# Nanobody design against an Erythrobacteraceae sulfotransferase domain-containing protein

The target is a sulfotransferase domain-containing protein from Erythrobacteraceae: MQKWRGSGRQKRSLLAADTDIVIEGFPRSANSWSVRVFAHWQRPRRLRIAHHQHSEAQVLAGVARGMPVILLLRDPADAVRSLNELDGTNLDWGLRRWIAFYRAAEQVIDKVVVATFAQATGDFGSVVKRVNERFGTEFAFGPTDDALFARITARMYDTGFPHAAREPRGAGGLPAMDPALLAAAQALYRRLAARAGAGPT

The starting nanobody, numbered sequentially along its chain, is: QVQLVESGGGLVRTGGSLRLSCAASGSTSIALLFKWYRQAPGLQREWIATIYPFLIPKYASSVEGRFTGSRENEETVYLYLNNLEPEDTAVYYCEVLVAGTKETYWGQGTQVTVSS

Backbone model:
Amino acid sequence: MQKWRGSGRQKRSLLAADTDIVIEGFPRSANSWSVRVFAHWQRPRRLRIAHHQHSEAQVLAGVARGMPVILLLRDPADAVRSLNELDGTNLDWGLRRWIAFYRAAEQVIDKVVVATFAQATGDFGSVVKRVNERFGTEFAFGPTDDALFARITARMYDTGFPHAAREPRGAGGLPAMDPALLAAAQALYRRLAARAGAGPT
Amino acid sequence: QVQLVESGGGLVRTGGSLRLSCAASGSTSIALLFKWYRQAPGLQREWIATIYPFLIPKYASSVEGRFTGSRENEETVYLYLNNLEPEDTAVYYCEVLVAGTKETYWGQGTQVTVSS
């Protein structure tokens, strides 16, 4: 039942021939924020955005079709812990899924714009600017200010609330994750962030 | 109606550190964002930090690198003040914007005094 309960919005989030841009990442990696901000800035144009499949297949298909692609990238411990807090996803299963997603994305890393969580949430306008430079597009972008934040999150409350604030004080507070899985994920994170020209975070 | 209580101010030497806290109460809504301001005697209130529920914090250039904001939960945030200088002496205020209402609320402030 769940697998076919997609709304018309879910179907429009699937890659299609008329997709204007792909915005994808592992869950809890600023997906809703990035998609909503992007769409808001394009108004009154209504672009078709492929998003929220959290699927490496959608990233790879977007690249294969020559579409603009934003790959959202968050520290694996942070993303997986946030997902566990949201819905109880097992931490080691979450880490394996994170690794699988980004290992596949790494194969096309030179053909996407990587946005770290800090970039997406702190200055998404600079991410869109890089998309325009990389892909020859003319997408609109602007600053991340409090008015934008309030406007975007009011809509998120209307259609579903993102995960409630997670305590960022993580000094010895990282969940009990398999150290080998975590180390492998963190090495992959550093490679992707560095190769895209993004700073670590 | 939301009430804000700032705490953690005090007297500290140059180079010292303090932790300010801001706790919101009396609302069933999730606070959208917390802002920190400060006001030295005779000066205008200055914005210094914004702490979001899920975006990275933003800081005024005058405090960036020295002050760190964090969110403990939906109703409480901290501001860690490090490497304090006499110019940081001020009353520190917290403002909260409550989600879905566009309402903002202010606390009464907490005094920070930095001595040489």

Nothing here is measured in the lab: both the structures and the effect of each change are computational predictions.

## Design 1: L32F and F54S

Making L32F in CDR1 and F54S in CDR2 is predicted to disfavor binding. One loop gains an aromatic ring and the other loses one, but neither this variant nor the starting nanobody docks reliably, so contacts cannot explain the difference. We keep the starting sequence.

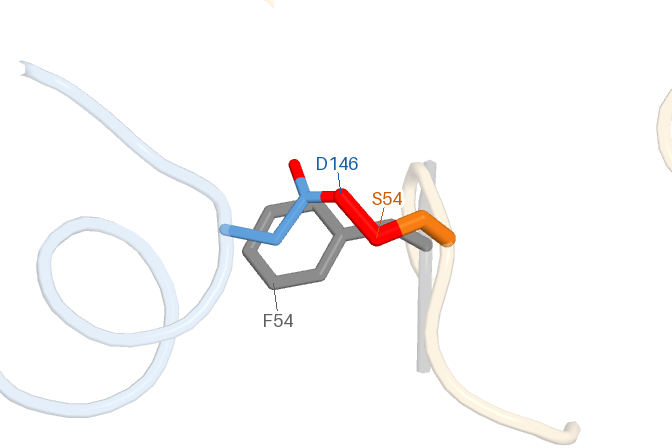
F54S near target Asp146, with the old binder laid onto the new pose, the old side chain gray, the new one orange and the target blue. Dashes in these pictures mark polar contacts in a single prediction; the text goes by what most predictions agree on, which may be fewer bonds.

## Design 2: I30R and T50S

For I30R in CDR1 with T50S in CDR2, predicted binding is greatly improved over the start. A well-defined complex now appears, in which binder Arg30 lies against target Tyr157 and binder Ser50 hydrogen-bonds to target Asp146. Arginine's long chain and flat head suit an aromatic neighbor, and a hydroxyl suits a carboxylate, so either substitution could contribute. Both are carried forward.

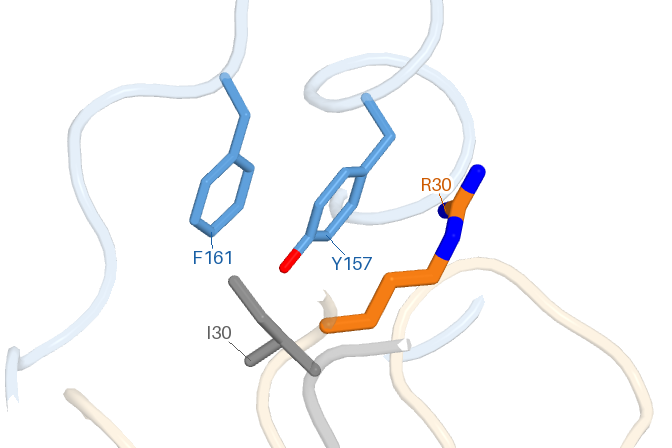
I30R with target Tyr157 and Phe161.

## Design 3: L55G and I56P

With L55G and I56P in CDR2, the nanobody is expected to bind about as before. Binder Leu55 sits against target Trp33, Thr121 and Phe149, whereas glycine only grazes target Phe117 and Thr121. Pro56 takes over the isoleucine's place on target Ala118 and Gly122. Neighbors may make up for the missing leucine: binder Phe54 gains target Phe117 and Thr121, and binder Tyr52 meets target Asp146. The pair is not adopted here.

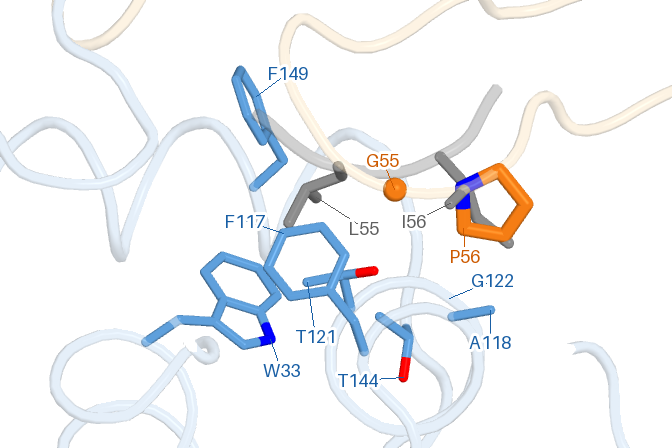
L55G and I56P with target Trp33, Phe117, Ala118, Thr121, Gly122 and Phe149.

## Design 4: K58P and G100L

The variant with K58P in CDR2 and G100L in CDR3 is predicted to perform far worse than the best design so far. Beforehand, binder Lys58 hydrogen-bonds to the backbone of target Gly122, and the backbone of binder Gly100 to target Thr153; afterward there is no dependable docking. Proline cannot supply the lysine's bond, and leucine may crowd a spot where the loop runs close to the target helix. Neither is kept.

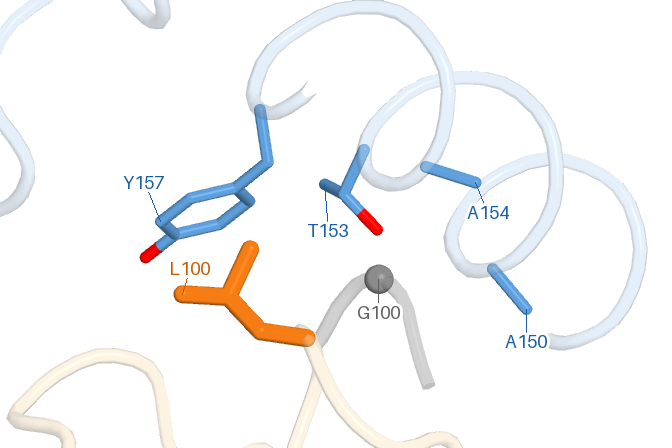
G100L laid onto the earlier pose, beside target Ala150, Thr153, Ala154 and Tyr157.

## Design 5: R30N and P53Q

R30N and P53Q, placed in the best design so far, appear unfavorable to predicted binding. Binder Asn30 scarcely reaches target Tyr157, and binder Gln53 gives up most of the proline's contact with target Phe149. The nanobody shifts: its Ile56 picks up target Phe117, but its CDR3 loses packing with target Phe149 and the hydrogen bond to target Thr153. The polar amides probably cover these aromatic rings poorly, and both are dropped.

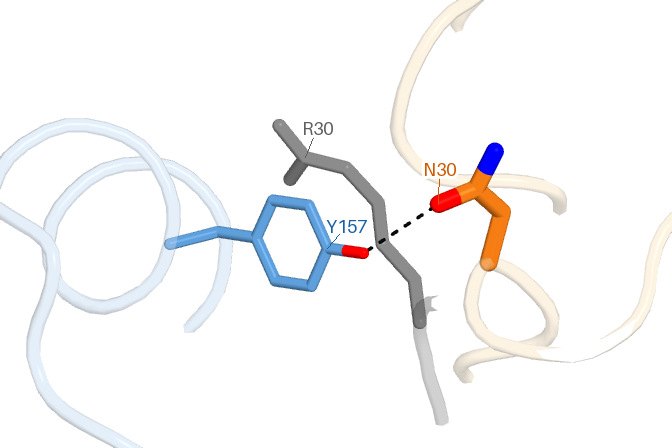
R30N beside target Tyr157.

## Design 6: S29D and K35E

The computed effect of S29D and K35E in CDR1 is to weaken binding sharply. Binder Ser29 has no consistent partner, but binder Lys35 forms a salt bridge with target Asp146. Glutamate would turn that attraction into repulsion, a likely reason the complex becomes ill-defined, though the added aspartate may contribute. We retain Ser29 and Lys35.

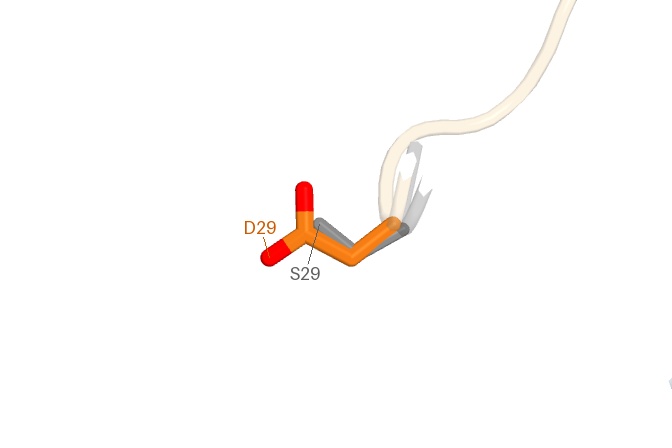
S29D laid onto the earlier pose, with no target residue close enough to draw.

## Design 7: R30S and K58E

R30S and K58E in the binding loops strongly disfavor modelled binding. No convincing pose remains. Serine is probably too short to replace binder Arg30 on target Tyr157, and glutamate cannot donate the hydrogen bond that binder Lys58 gives to the backbone of target Gly122. The two costs cannot be separated, and the pair is discarded.

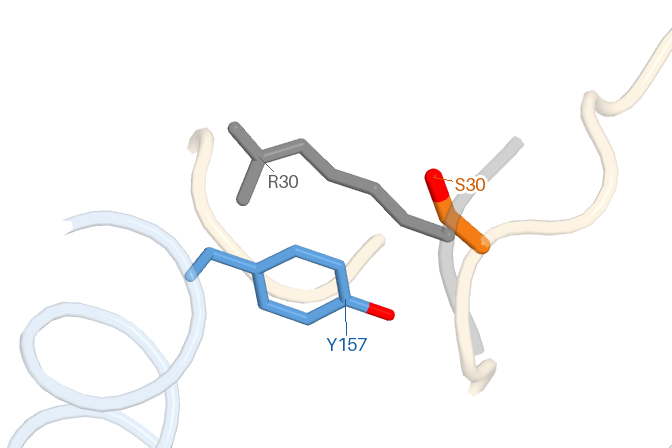
R30S laid onto the earlier pose, beside target Tyr157.

## Design 8: K58R and A99S

For K58R with A99S, the prediction is weaker binding than the best design so far. Binder Arg58 keeps the charge but changes partners, leaving target Gly122 to bond with the backbone of Thr144 and rest against Asp145. In CDR3, Ala99 nestles against target Phe149 and Thr153, while serine only brushes Thr153, and binder Gly100 loses its hydrogen bond. These conservative substitutions seem to cost more than the new contacts repay, so neither stays.

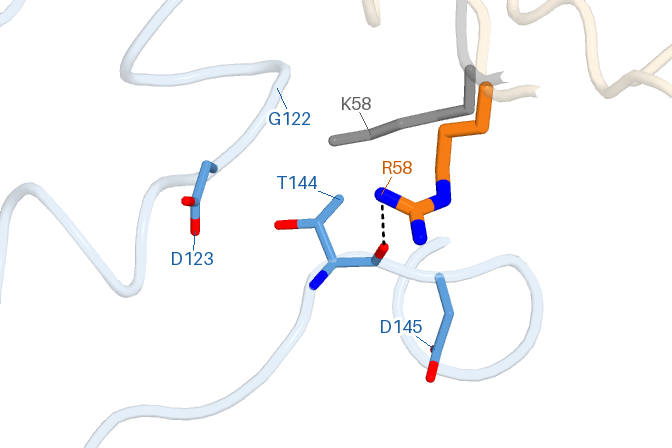
K58R with target Gly122, Asp123, Thr144 and Asp145.

## Design 9: L33I and P53I

Once L33I and P53I are introduced, the nanobody is predicted to bind more loosely. Locally little looks amiss: binder Ile33 keeps target Asp146 and Phe149, and binder Ile53 keeps target Phe149 while adding Tyr157. The pose moves, however. Binder Leu32 and Tyr52 gain packing, but binder Ser50 and Gly100 lose their hydrogen bonds and Ala99 leaves target Phe149. This mixed exchange does not clearly explain the decline. The best design so far stands.

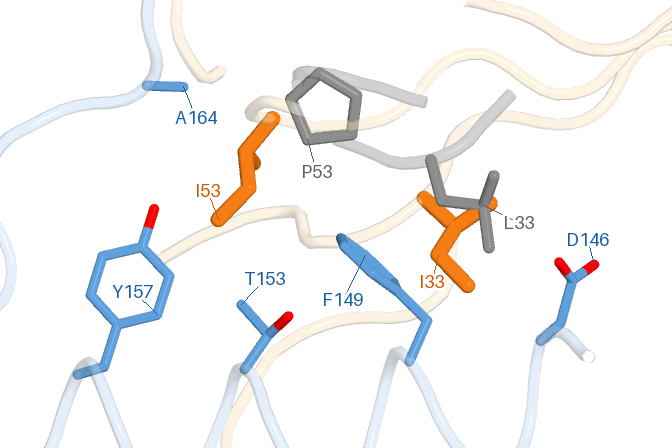
L33I and P53I with target Asp146, Phe149, Thr153, Tyr157 and Ala164.

## Design 10: P53V, L55G and I56P

The variant combining P53V, L55G and I56P is predicted to perform better than the best design so far. Binder Val53 stays on target Phe149, Gly55 makes only glancing contact, and Pro56 rests on target Ala118. As the nanobody resettles, its Tyr52, Phe54 and Leu97 gain packing with target Asp146, Thr121 and Ala150, respectively. Binder Leu33 and Ala99 leave target Phe149, and binder Gly100 loses its hydrogen bond.

Since L55G and I56P together are neutral in design 3, P53V makes the difference in this background. A compact hydrophobic side chain without proline's backbone constraint may let the remodelled loop seat better. All three go forward.

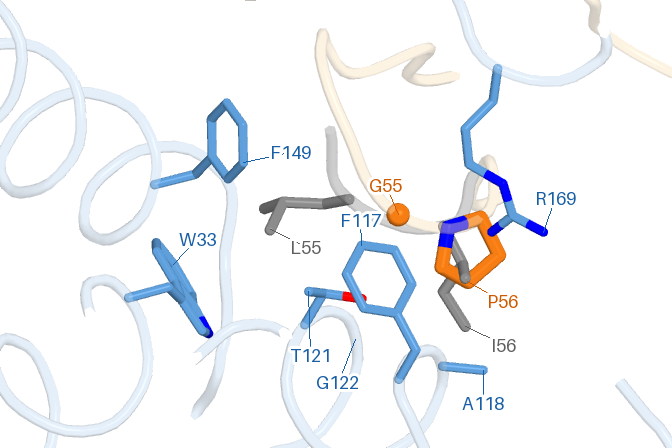
L55G and I56P with target Trp33, Phe117, Ala118, Thr121, Phe149 and Arg169.

## Design 11: R30I, F54I and K102R

In the prediction, R30I, F54I and K102R together seem highly unfavorable to binding. Binder Ile30 loses the arginine's hold on target Tyr157. Binder Phe54 spans target Trp33, Thr121, Phe149 and Thr153; isoleucine picks up target Phe117 but lets go of Trp33 and Thr153. Binder Arg102, unlike the lysine, engages the target, touching Ala154 and forming a salt bridge with Asp158, though close to the positive charge of target Arg155. The losses on aromatic surfaces plausibly dominate, and none of the three is kept.

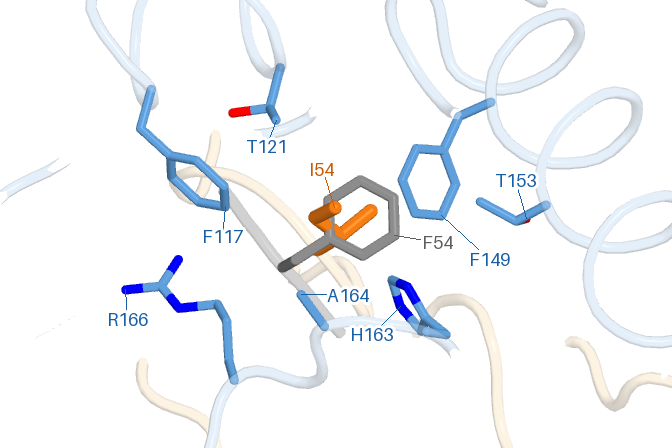
F54I with target Phe117, Thr121, Phe149, Thr153 and His163.

## Design 12: S50I, Y52T and F54Y

What S50I, Y52T and F54Y do to predicted binding is weaken it severely. The nanobody no longer finds a reliable placement. Binder Ser50 and Tyr52 both hydrogen-bond to target Asp146, and the tyrosine also leans on target Phe149. Isoleucine has no hydroxyl, threonine lacks tyrosine's reach, and binder Tyr54 would bring a polar tip into a largely hydrophobic patch. Any of these could matter, and all are set aside.

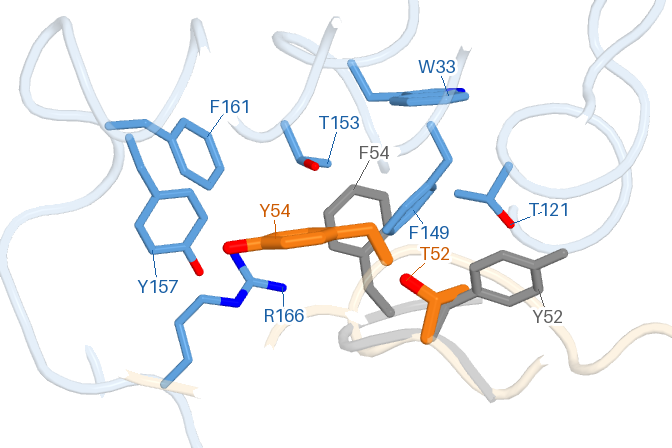
Y52T and F54Y laid onto the earlier pose, among target Trp33, Thr121, Phe149, Thr153 and Tyr157.

## Design 13: S50T and V98L

S50T in CDR2 with V98L in CDR3 is predicted to favor binding strongly. The substituted sites hardly explain it: binder Thr50 only skims target Asp146, losing the serine's hydrogen bond, and binder position 98 has no persistent target contact before or after.

The gains lie in CDR1, where Arg30 now hydrogen-bonds to the backbones of target Phe161 and Pro162, and the Ala31 backbone to target Tyr157. Meanwhile binder Lys58 leaves target Gly122, and binder Leu97 eases off target Ala150. The substitutions may act indirectly, by adjusting how the loops sit. Both are carried forward. Thr50 is the starting residue, which hints that Arg30 is the more useful half of design 2.

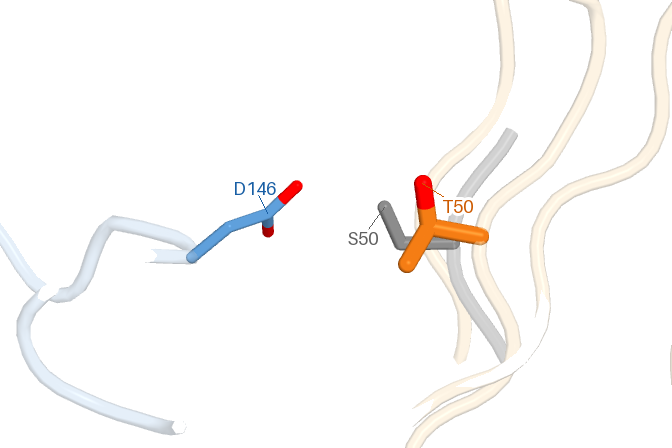
S50T beside target Asp146.

## Design 14: R30Y and V53L

For R30Y with V53L, computed binding is weakened relative to the best design so far. Binder Tyr30 still lies against target Tyr157 and His163, but trades the arginine's bonds to the target backbone for one to His163. Binder Leu53 keeps target Phe149. Nearby, binder Ala31 loses its hydrogen bond and binder Leu32 leaves target Ala150 and Tyr157. This loosening of CDR1 apparently outweighs a new salt bridge from binder Lys102 to target Asp158, and the pair is dropped.

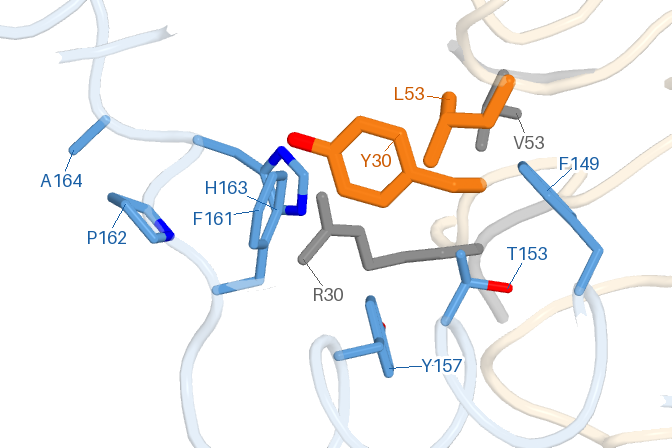
R30Y and V53L with target Phe149, Tyr157, Phe161, Pro162 and His163.

## Design 15: F54M and P56I

With F54M and P56I, the nanobody is expected to bind far more loosely. Its position on the target becomes uncertain. Binder Phe54 sits among target Trp33, Thr121, Phe149, Thr153 and Met156, where flexible methionine may be a poor stand-in for a flat ring. Binder Pro56 rests on target Ala118 and Gly122; isoleucine does so in earlier designs too, but next to Gly55 it might leave the loop too mobile. Neither substitution is kept.

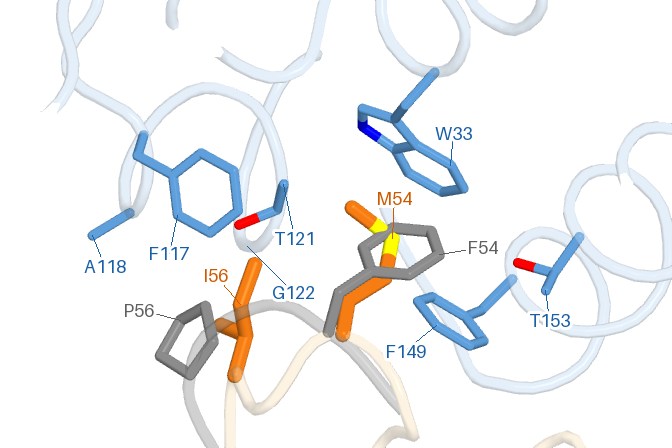
F54M and P56I laid onto the earlier pose, with target Trp33, Ala118, Thr121, Gly122, Phe149 and Thr153.

## Design 16: F54Y, K58M and L97W

The F54Y, K58M and L97W variant is predicted to fare far worse than the best design so far. With no trustworthy complex, we can only reason from the old contacts. Tyrosine adds a hydroxyl to the closely surrounded binder Phe54, methionine cannot make binder Lys58's hydrogen bond to the backbone of target Thr144, and tryptophan may be too bulky where binder Leu97 grazes target Ala150. All three are discarded.

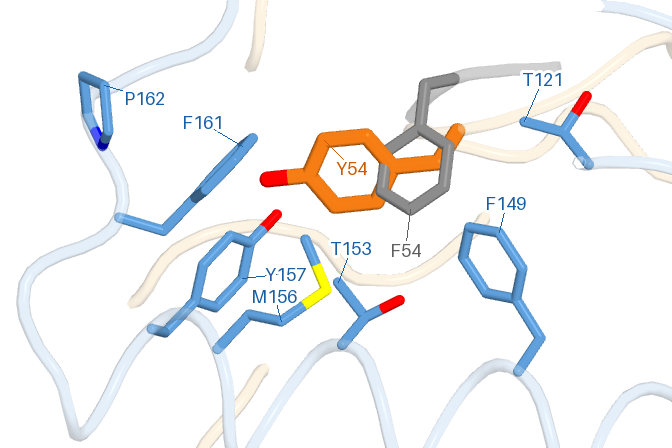
F54Y laid onto the earlier pose, with target Thr121, Phe149, Thr153, Met156 and Tyr157.

## Design 17: R30S, G55F and K58E

Placed in the best design so far, R30S, G55F and K58E look very unfavorable to modelled binding. The docking is again unresolved. Serine would give up binder Arg30's packing and its bonds to target Phe161 and Pro162, and glutamate would forfeit binder Lys58's bond to target Thr144, beside an acidic stretch. Phenylalanine may also strain the loop where binder Gly55 passes target Phe117 and Thr121, but the other two substitutions are already damaging in design 7, so its role is unclear. None is adopted.

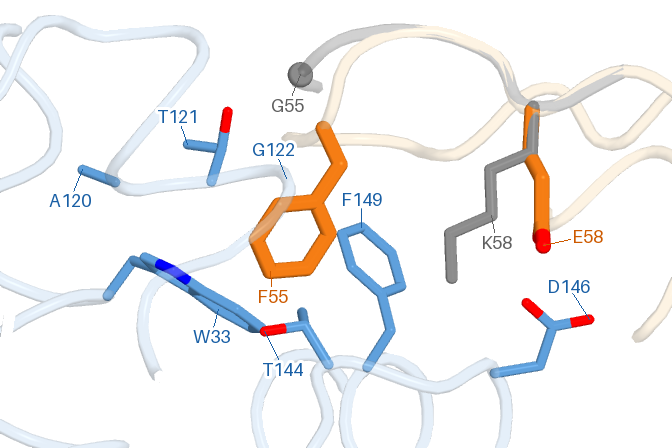
G55F and K58E laid onto the earlier pose, with target Trp33, Thr121, Gly122, Thr144, Asp146 and Phe149.

## The final design and what the target wants

The best overall is design 13, which carries I30R, P53V, L55G, I56P and V98L and is predicted to bind far better than the start, with a well-defined interface.

Its sequence is: QVQLVESGGGLVRTGGSLRLSCAASGSTSRALLFKWYRQAPGLQREWIATIYVFGPPKYASSVEGRFTGSRENEETVYLYLNNLEPEDTAVYYCEVLLAGTKETYWGQGTQVTVSS

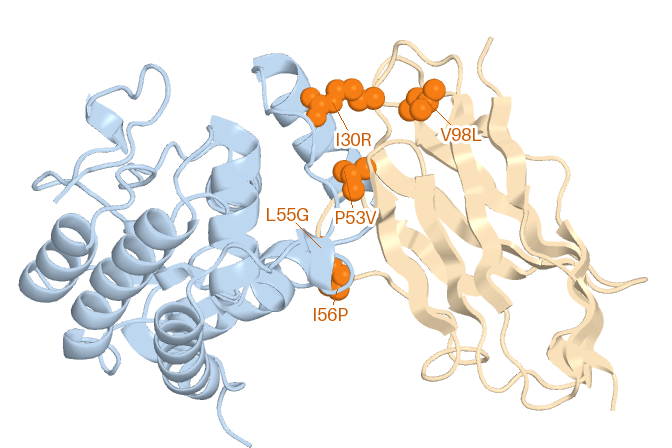
The whole final complex, with the target pale blue, the binder pale orange and side chains that differ from the start as orange spheres.

The predictions favor a binder that covers the target's helical surface around Phe149, Thr153 and Tyr157 with hydrophobic side chains. In CDR2, that means phenylalanine at 54, reaching target Trp33 and Met156, and a compact valine at 53 alongside Gly55 and Pro56. Binder Leu32 and a small Ala99 extend the cover to target Tyr157.

They also favor polar anchors around this patch. Arginine at binder position 30 both lies on target Tyr157 and bonds to the following loop. Target Asp146 is met by a positive charge from binder Lys35 and a hydrogen bond from binder Tyr52, while binder Lys58 donates to the target backbone. The binder framework contributes too, although no design tests it: Arg71 pairs with target Glu167, Glu72 with target Arg169, and Glu74 with target His163 and Ala164. Binder Thr50 and Leu98 are favored as a pair despite little direct contact.

The predictions argue against acidic residues at binder positions 35 and 58, against polar replacements at 53 and 99, and against exchanging Arg30 or Phe54, even for tyrosine. These warnings all come from combined substitutions, so they are firmest where the pattern recurs, at binder positions 30, 54 and 58.